The part of the target in front of us is a patch where helices meet loops. It offers a basic residue beside an acidic one, a greasy stretch running through a histidine and a phenylalanine, and, on a neighbouring loop, a hydrophobic pair followed by two acids. The target is a helix-hairpin-helix domain-containing protein from Selenomonadaceae, and the binder is a nanobody, a single antibody domain that reaches out with three loops, CDR1 to CDR3. Everything I say about structure or binding is computed; none of it has been measured.

Target sequence: IRNHIINFVSRDAMNIKGIGEQNIKALIEAGYIKDIADIFVLKNHRDELIEKGIIGKEKNTDKVLAVIEESKNNEPQRLLTGFGISGIGKAAARELILHFGSIDALAEADLEAITEVRDIGEISSRAIYDYFRDKVNIDIINRLKAQGVNMVLEDTGIVSDILAGKTVVVTGTLPTLSRNDAKSLIEANGGKAAGSVSRKTDYVLAGEAAGSKLTKAQELGIPVIDEAEFLKMIGQ

Starting binder sequence: QVQLVESGGGLVQAEGSLRLSCLVSGDSLSRYVAGWYRQAPGKQREFVARIYRAGNTYYADSVRGRFTISKDNSKKTLYLQMGSLQPEDTAVYYCRLWSYGSYWGQGTQVTVSS

A model of the two together, with the target as the first chain:
């Protein structure tokens, strides 16, 4: 039970930061969580969690609860990784979700259909098939669904012309977006993602440890924006 | 390099039909989730339909029941059968393939006259 919850919050799964092994142990011992679905109802115990200091004081507890809420919008391959099915890591989960489109479609798939998925062998296919025929697992999935956890691979990219004619350079480490995610969002909104800063650059999207590209933007008078401002600019 | 070329657009009367095609070169269509998007003048590009690698489909509410997405992996072609067309369906239609990254076509114009 504890290891399943640790896997669920891990970086490769739901990436719920701020809840470590000691927090999970305390939450289980205090009776707040028995399974991964219980994570999404921790918000109902906010004042008790703060009083007992299980996650931390008020500010830190609210940060963690907010991260939990945001994780409901994760791509479903992250959720699938979080289920901890034997042999089904990040790469396998991605292939399964690209193939079936949703947790529900995967759950309804017969063994032969699962075995057809790229890089999924017979042992892993049976593990997946059996996982979704176990009443305990189905109950957890239904409770996750009731809490609004996303289970469908949707196009979450914004397709607009807000950045039409604009060239954007990404530099440094962004708080939530990978460099490739940022590039995809720039292009989805009509912009051009460039690798170097020039006088033709319209914005520099800068994260932590931004190097010479940030310095060059400042020298050339090019607007520098952070991730929050970028997301607001494209309506996310 | 993956390239997508749309065709089949044109001018059509209201209540008419069109079939759009998207020819994929440079890779196998079967490796991707595939979809259609459209952009009307002065508006944001919007989702129309997608087909997952397993063949199951998903539609925007505005087109459900009127449009059908399909694909032929052997011909490397994605299709959009559009029926009961209305003037508000007028747009440039784009095909898209995605898995980790994303590829877009150049678009084909569909114009529905009243």
């Amino acid at each position: 039970i504890r290891n399943h919850i640790i896997n669920f919050v891990s970086r490769d799964a739901m990436n719920i930061k701020g809840i470590g092994e000691q927090n999970i142990k305390a939450l289980i011992e205090a009776g707040y969580i028995k399974d991964i679905a219980d994570i999404f109802v921790l918000k109902n115990h906010r004042d008790e969690l703060i009083e007992k200091g299980i996650i931390g004081k008020e500010k830190n507890t609210d940060k963690v609860l907010a991260v939990i809420e945001e994780s409901k919008n994760n791509e479903p391959q992250r959720l699938l990784t979080g289920f901890g099915i034997s042999g089904i890591g990040k790469a396998a989960a991605r292939e399964l979700i690209l193939h079936f489109g949703s947790i529900d479609a995967l759950a309804e798939a017969d063994l032969e259909a699962i075995t057809e998925v790229r890089d999924i062998g017979e042992i892993s296919s049976r593990a997946i098939y059996d996982y979704f025929r176990d009443k305990v697992n189905i109950d957890i999935i239904n409770r996750l669904k009731a809490q609004g956890v996303n289970m469908v691979l949707e196009d979450t990219g914004i397709v607009s012309d807000i950045l039409a004619g604009k060239t954007v350079v990404v530099t440094g480490t962004l708080p939530t977006l990978s460099r490739n995610d940022a590039k995809s969002l720039i292009e989805a909104n009509g912009g051009k993602a460039a690798g170097s800063v020039s006088r033709k650059t319209d914005y520099v999207l800068a994260g932590e440890a931004a190097g010479s590209k940030l310095t060059k933007a400042q020298e050339l008078g090019i607007p520098v924006i952070d991730e929050a401002e970028f997301l607001k600019m494209i309506g996310q | 390099q993956v390239q997508l070329v749309e065709s089949g657009g044109g001018l059509v009367q209201a209540e008419g039909s069109l079939r759009l095609s998207c020819l994929v070169s440079g890779d196998s269509l079967s490796r991707y989730v595939a979809g259609w998007y459209r952009q009307a003048p002065g508006k944001q590009r919007e989702f129309v339909a997608r087909i997952y690698r397993a063949g199951n489909t998903y539609y925007a509410d505005s087109v459900r029941g009127r449009f059908t997405i399909s694909k032929d992996n052997s011909k490397k072609t994605l299709y959009l059968q559009m029926g009961s067309l209305q003037p508000e369906d007028t747009a440039v239609y784009y095909c898209r393939l995605w898995s980790y990254g994303s590829y877009w076509g150049q678009g084909t114009q569909v114009t529905v006259s009243s």

Numbers simply count along each chain, so they are not standard antibody numbers.

In the starting model, the binder's CDR2 does much of the work. Its R53 forms a salt bridge with target E95, Y52 packs on F100, G101 and L153, and A54 pairs backbone to backbone with H99. N56 hydrogen-bonds to the backbone of F100, and R50 packs on E154. From CDR3, R96 forms a salt bridge with D155, which also meets framework residue Y37. One awkward spot is CDR1's R31, close to the target's R118, like charge near like charge. This design is our first reference.

## Variant 1: R50N + Y52S + R53H

These three CDR2 mutations together are predicted to diminish binding strongly, so the reference stays. Before the change, R50 lies on E154, Y52 covers F100, G101 and L153, and R53 holds E95. Afterwards the model finds no reliable placement, so the new contacts can't be read. One plausible factor is size: serine is too small to replace tyrosine's broad aromatic packing. The three mutations are not separated.

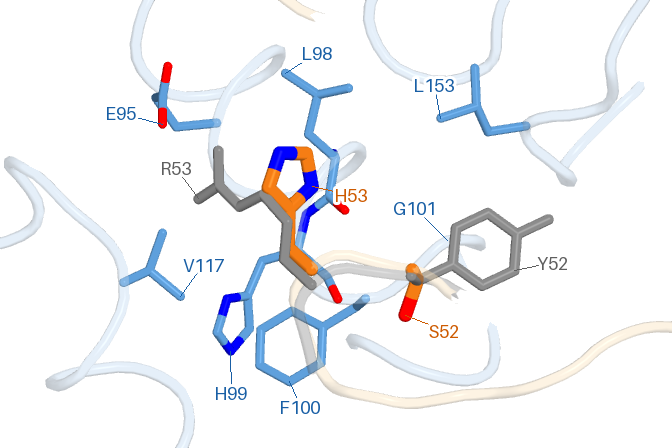
Binder mutations R53H and Y52S near target E95, H99, F100 and L153, with old side chains gray, new ones orange and target residues blue, the variant laid onto the reference's pose. Only one of the repeated predictions is pictured each time, with dashes for its possible hydrogen bonds; only those that persist from model to model count as bonds in the text.

## Variant 2: S99D

This single CDR3 mutation gives a better predicted binder, and D99 is carried forward. In the reference, S99 only grazes target L98. In the variant, the backbone of D99 hydrogen-bonds to R94, while the whole pose shifts, Y100 now packs on L98 and W104 reaches S160. An acid near basic R94 is a sensible charge match, which may help, though the shift in pose makes it hard to credit that alone.

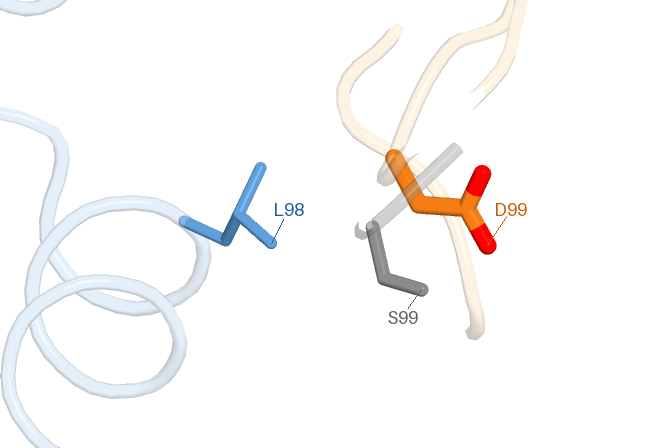
Binder mutation S99D in CDR3, shown beside target L98.

## Variant 3: Y52L + A54S + Y100R

Predicted affinity is much lower for this trio, and the reference keeps its place. Y52 has been packing on F100, G101 and L153 and hydrogen-bonding to the backbone of L153; A54 pairs with H99; Y100 packs on R94 and L98 and hydrogen-bonds to E95. The variant has no dependable pose to compare. Leucine is greasy but cannot make tyrosine's side-chain hydrogen bond, which may contribute. The shares of the three mutations remain unknown.

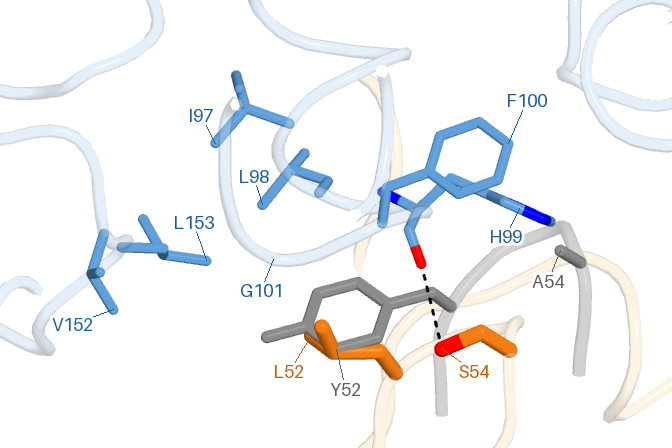
Binder mutations Y52L and A54S against target H99, F100, G101 and L153.

## Variant 4: R53E

Here one CDR2 residue changes from base to acid, and the variant scores far below the reference, which therefore stands. R53 has been forming a salt bridge with E95 and packing on L98 and H99. The model gives E53 no trustworthy position. In the reference's pose, glutamate would put a negative charge near E95, where arginine had an opposite one, and that is a likely source of trouble in this setting.

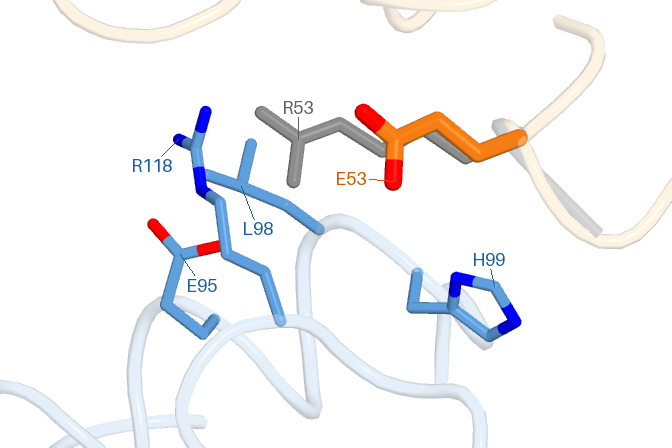
Binder mutation R53E near target E95, L98, H99 and R118, with the variant laid onto the reference's pose.

## Variant 5: R53Y + N56T + Y58E

With these three CDR2 mutations, the result is a much poorer predicted binder; nothing is carried forward. The residues being replaced hold E95 through R53, the backbone of F100 through N56, and V152 through the packing of Y58. What replaces those contacts is unclear, because the predicted placement is unreliable. A charged glutamate is a poor substitute for an aromatic ring against greasy V152, so Y58E may be part of the problem, but the trio can't be untangled.

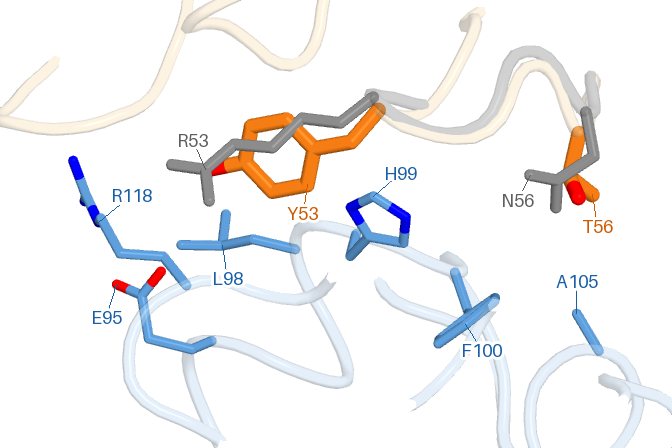
Binder mutations R53Y and N56T near target E95, L98, H99 and F100, with the variant laid onto the reference's pose.

## Variant 6: A54G

Removing one methyl group from CDR2 is predicted to boost binding greatly, so G54 joins D99 in the reference. A54 packs on H99 and F100 as well as pairing with H99 through the backbone. G54 gives up the packing but keeps the backbone pairing, and its neighbour R53 gains a backbone pairing with L98. The likely reason is size: glycine lets the two backbones meet with no side chain in the way.

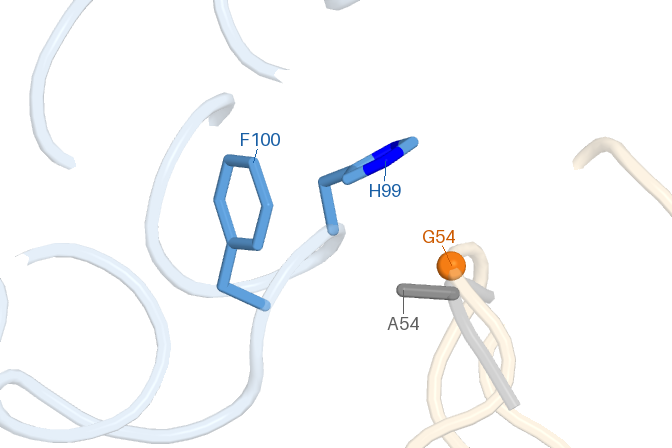
Binder mutation A54G beside target H99 and F100.

## Variant 7: R31W + R50W + G54N

Taken together, these mutations in CDR1 and CDR2 push the variant far below the reference, which is unchanged. There are gains on paper: W31 packs on R118, N54 keeps its backbone pairing with H99 and adds packing, and Y58 now meets E154. On the other side, W50 packs on L153, E154 and D155 but loses R50's hydrogen bond to the backbone of L153 and its salt bridge with D155. Y100 also loses E95. Tryptophan carries no positive charge to answer the acids, a plausible but unisolated cause.

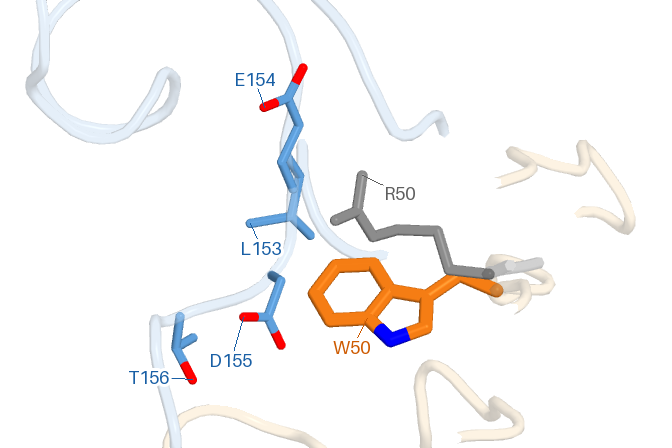
Binder mutation R50W among target L153, E154, D155 and T156.

## Variant 8: G54R

Now G54 alone becomes arginine, and predicted affinity falls steeply; the reference keeps its glycine. G54 has been pairing with the backbone of H99. With R54, the model no longer commits to a pose, so we can't say whether that pairing survives. Bulk is the simplest explanation: a long side chain is being introduced where the binder and target backbones run close together.

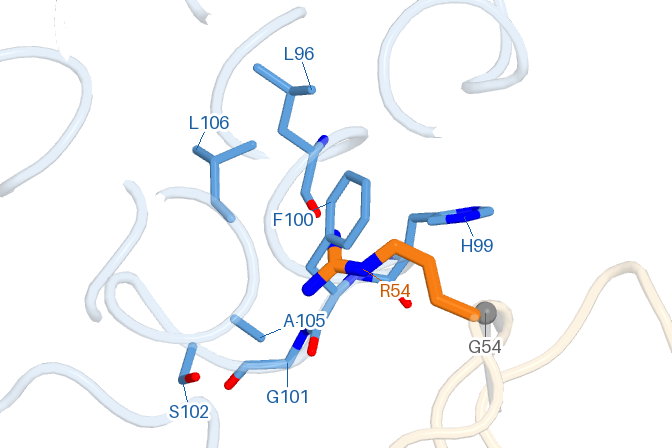
Binder mutation G54R near target H99, F100, G101 and A105, with the variant laid onto the reference's pose.

## Variant 9: R31G + R50K + D99Y

This combination, spread over all three CDRs, is a far poorer predicted binder than the reference, which remains in place. G31 removes the charge near R118 but makes no steady contact. K50 keeps the hydrogen bond to the backbone of L153, yet loses the packing on E154 and the salt bridge with D155. Y99 packs on R94 and L98 and hydrogen-bonds to Q77, while V33 lets go of L98. The lost contacts with the acids may matter, since lysine keeps the charge without keeping them; the mutations were not tested apart.

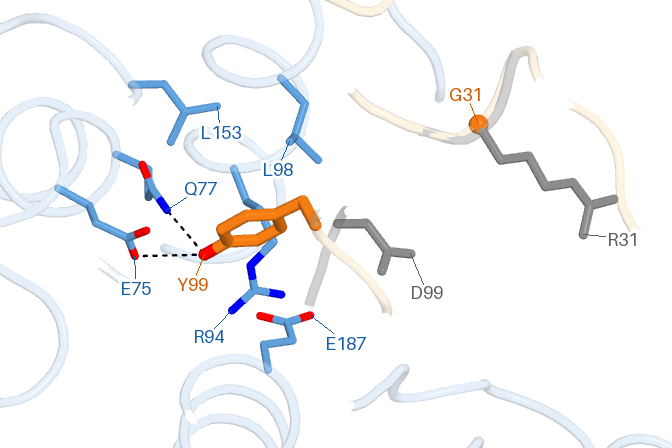
Binder mutations D99Y and R31G near target Q77, R94, L98 and L153, with the old binder laid onto the new pose.

## Variant 10: Y52K + N56S + Y100L

Two tyrosines and an asparagine change here, and the variant is predicted to bind much more weakly, leaving the reference as it was. Y52 covers F100, G101 and L153, N56 holds the backbone of F100, and Y100 combines packing on R94 and L98 with a hydrogen bond to E95. No settled pose shows what follows. Leucine can't make the hydrogen bond that Y100 makes to E95, one possible reason among three mutations.

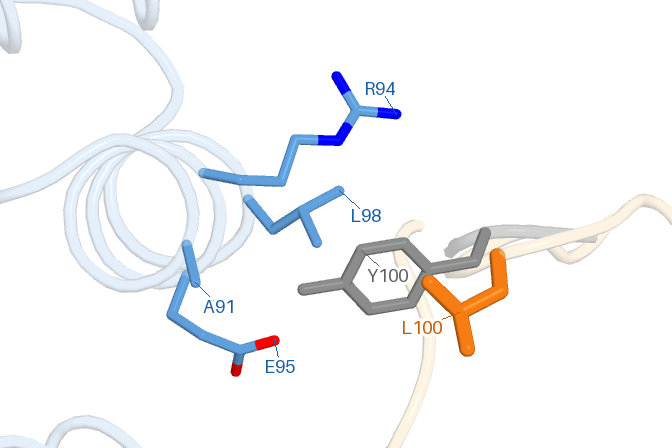
Binder mutation Y100L near target R94, E95 and L98, with the variant laid onto the reference's pose.

## Variant 11: R53S + G54T + D99A

This trio also scores far below the reference, and none of it is kept. R53 has been bridging to E95 and pairing with L98, G54 pairing with H99, and the backbone of D99 hydrogen-bonding to R94. The model is too unsure of the new arrangement to trace those contacts. Threonine restores bulk beside H99, which may hurt, but the other two mutations could be equally responsible.

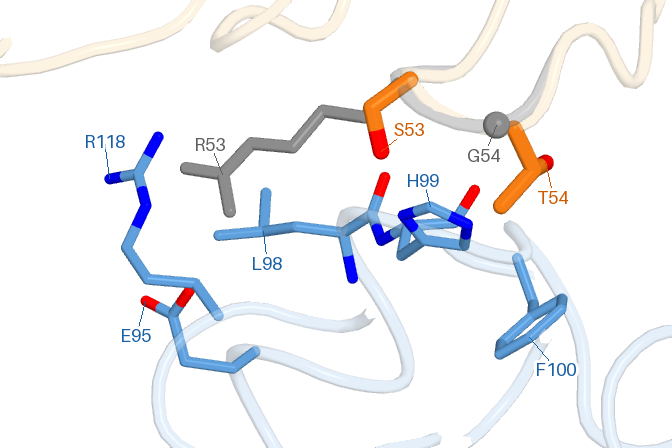
Binder mutations R53S and G54T near target E95, L98, H99 and F100, with the variant laid onto the reference's pose.

## Variant 12: R53E + Y58W + D99Y

Together these mutations are predicted to boost binding greatly, and all three enter the reference alongside G54. The pose shifts. E53 gives up the salt bridge with E95 but keeps the backbone pairing with L98 and hydrogen-bonds to H99. W58 packs on V152, where Y58 had no steady contact, and Y99 packs on R94, L98 and L153 while its side chain hydrogen-bonds to the backbone of R94. Extra aromatic surface on greasy residues is a likely help. R53E failed alone in an earlier background, so its effect depends on context; which companion rescues it is not shown.

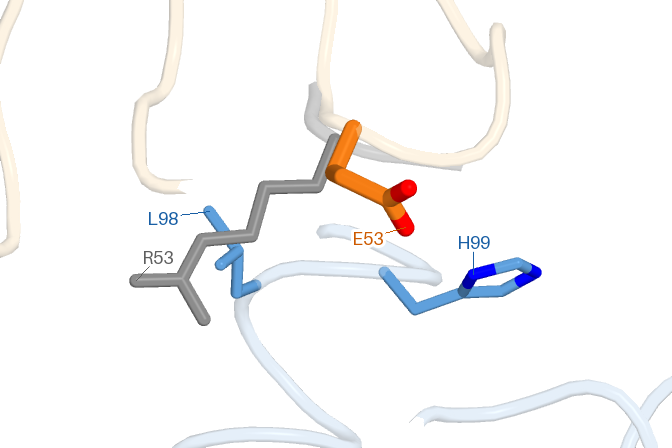
Binder mutation R53E beside target L98 and H99, with the old binder laid onto the new pose.

## Variant 13: R50L

Testing position 50 by itself, this mutation sharply lowers predicted affinity, so R50 stays in the reference. R50 hydrogen-bonds to the backbone of L153 and packs on E154. L50 merely skims L153, E154 and D155, and R96 stops packing on D155, although E53 gains packing on H99. Leucine has neither charge nor hydrogen-bonding ability in its side chain, a good match for the loss.

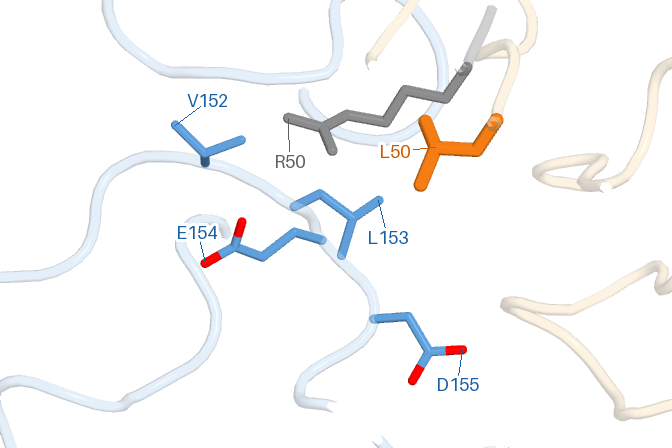
Binder mutation R50L near target V152, L153, E154 and D155.

## Variant 14: V33Y + N56V + Y103R

With one mutation in each CDR, this is a much poorer predicted binder, and the reference holds. V33 lightly touches L98 and L153, N56 hydrogen-bonds to the backbone of F100, and Y103 has no steady target contact. The new pose is not reliable enough to read. Valine's side chain cannot replace asparagine's hydrogen bond, which may explain part of the drop, but no mutation is isolated.

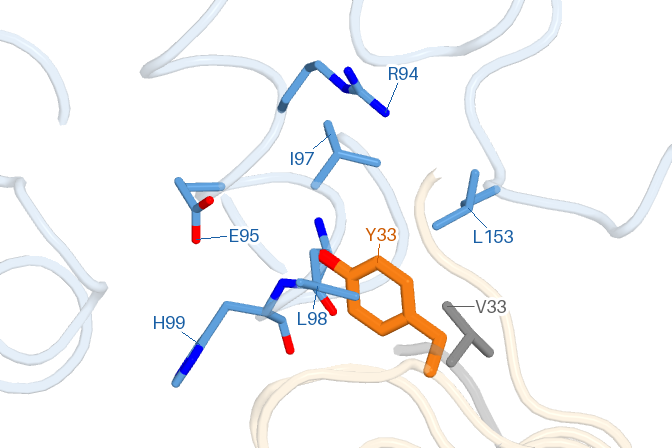
Binder mutation V33Y near target L98, H99 and L153, with the variant laid onto the reference's pose.

## Variant 15: Y103N

One CDR3 tyrosine becomes asparagine, and the variant scores far below the reference, which does not change. Y103 makes no steady contact with the target, and N103 has no well-defined placement. The contacts therefore don't explain the loss. A role in supporting the loop is possible, but nothing here shows it.

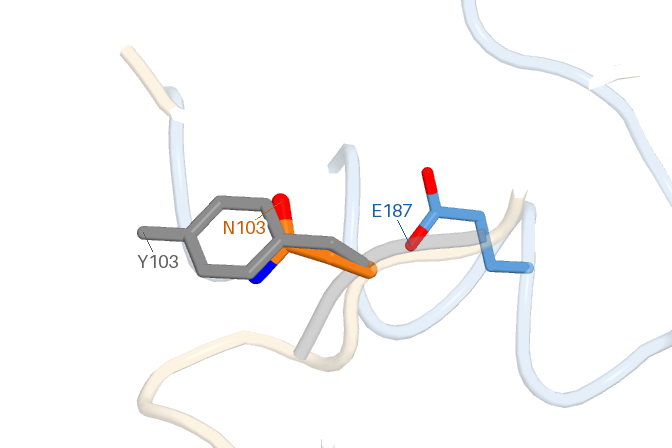
Binder mutation Y103N near target E187, with the variant laid onto the reference's pose.

## The final design

The best design is the reference set by variant 12. It differs from the start by R53E, A54G, Y58W and S99Y, and is predicted to bind far better.

Final binder sequence: QVQLVESGGGLVQAEGSLRLSCLVSGDSLSRYVAGWYRQAPGKQREFVARIYEGGNTWYADSVRGRFTISKDNSKKTLYLQMGSLQPEDTAVYYCRLWYYGSYWGQGTQVTVSS

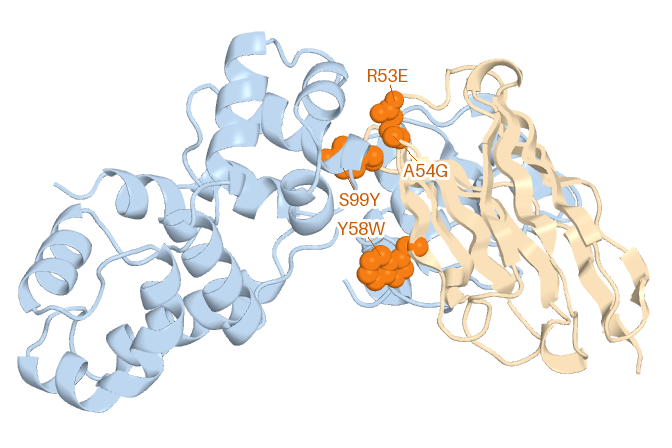
The whole final complex, with the target pale blue, the binder pale orange and the side chains that differ from the start as orange spheres.

## What this target wants

The predictions favor a close backbone match along target L98 and H99. Binder position 54 wants glycine there: A54G and G54R, each tested alone, both point to keeping it small. Position 50 wants arginine, facing L153 and the acids E154 and D155; leucine fails alone, and asparagine, tryptophan and lysine fail in combinations.

Aromatic side chains suit the greasy parts. Y52 on F100, G101 and L153, and Y100 on R94, E95 and L98, look worth keeping, though their replacements were only tried in groups. W58 on V152 and Y99 on R94, L98 and L153 belong to a successful combination, so their separate value is unproven. N56, holding the backbone of F100, also looks worth keeping, with the same caution.

Position 53 depends on its surroundings: glutamate fails alone in one background and succeeds with partners in another. Y103 should stay even though its contacts don't say why. What to avoid, then, is bulk at 54, loss of arginine at 50, and judging a mutation at 53 apart from its neighbours.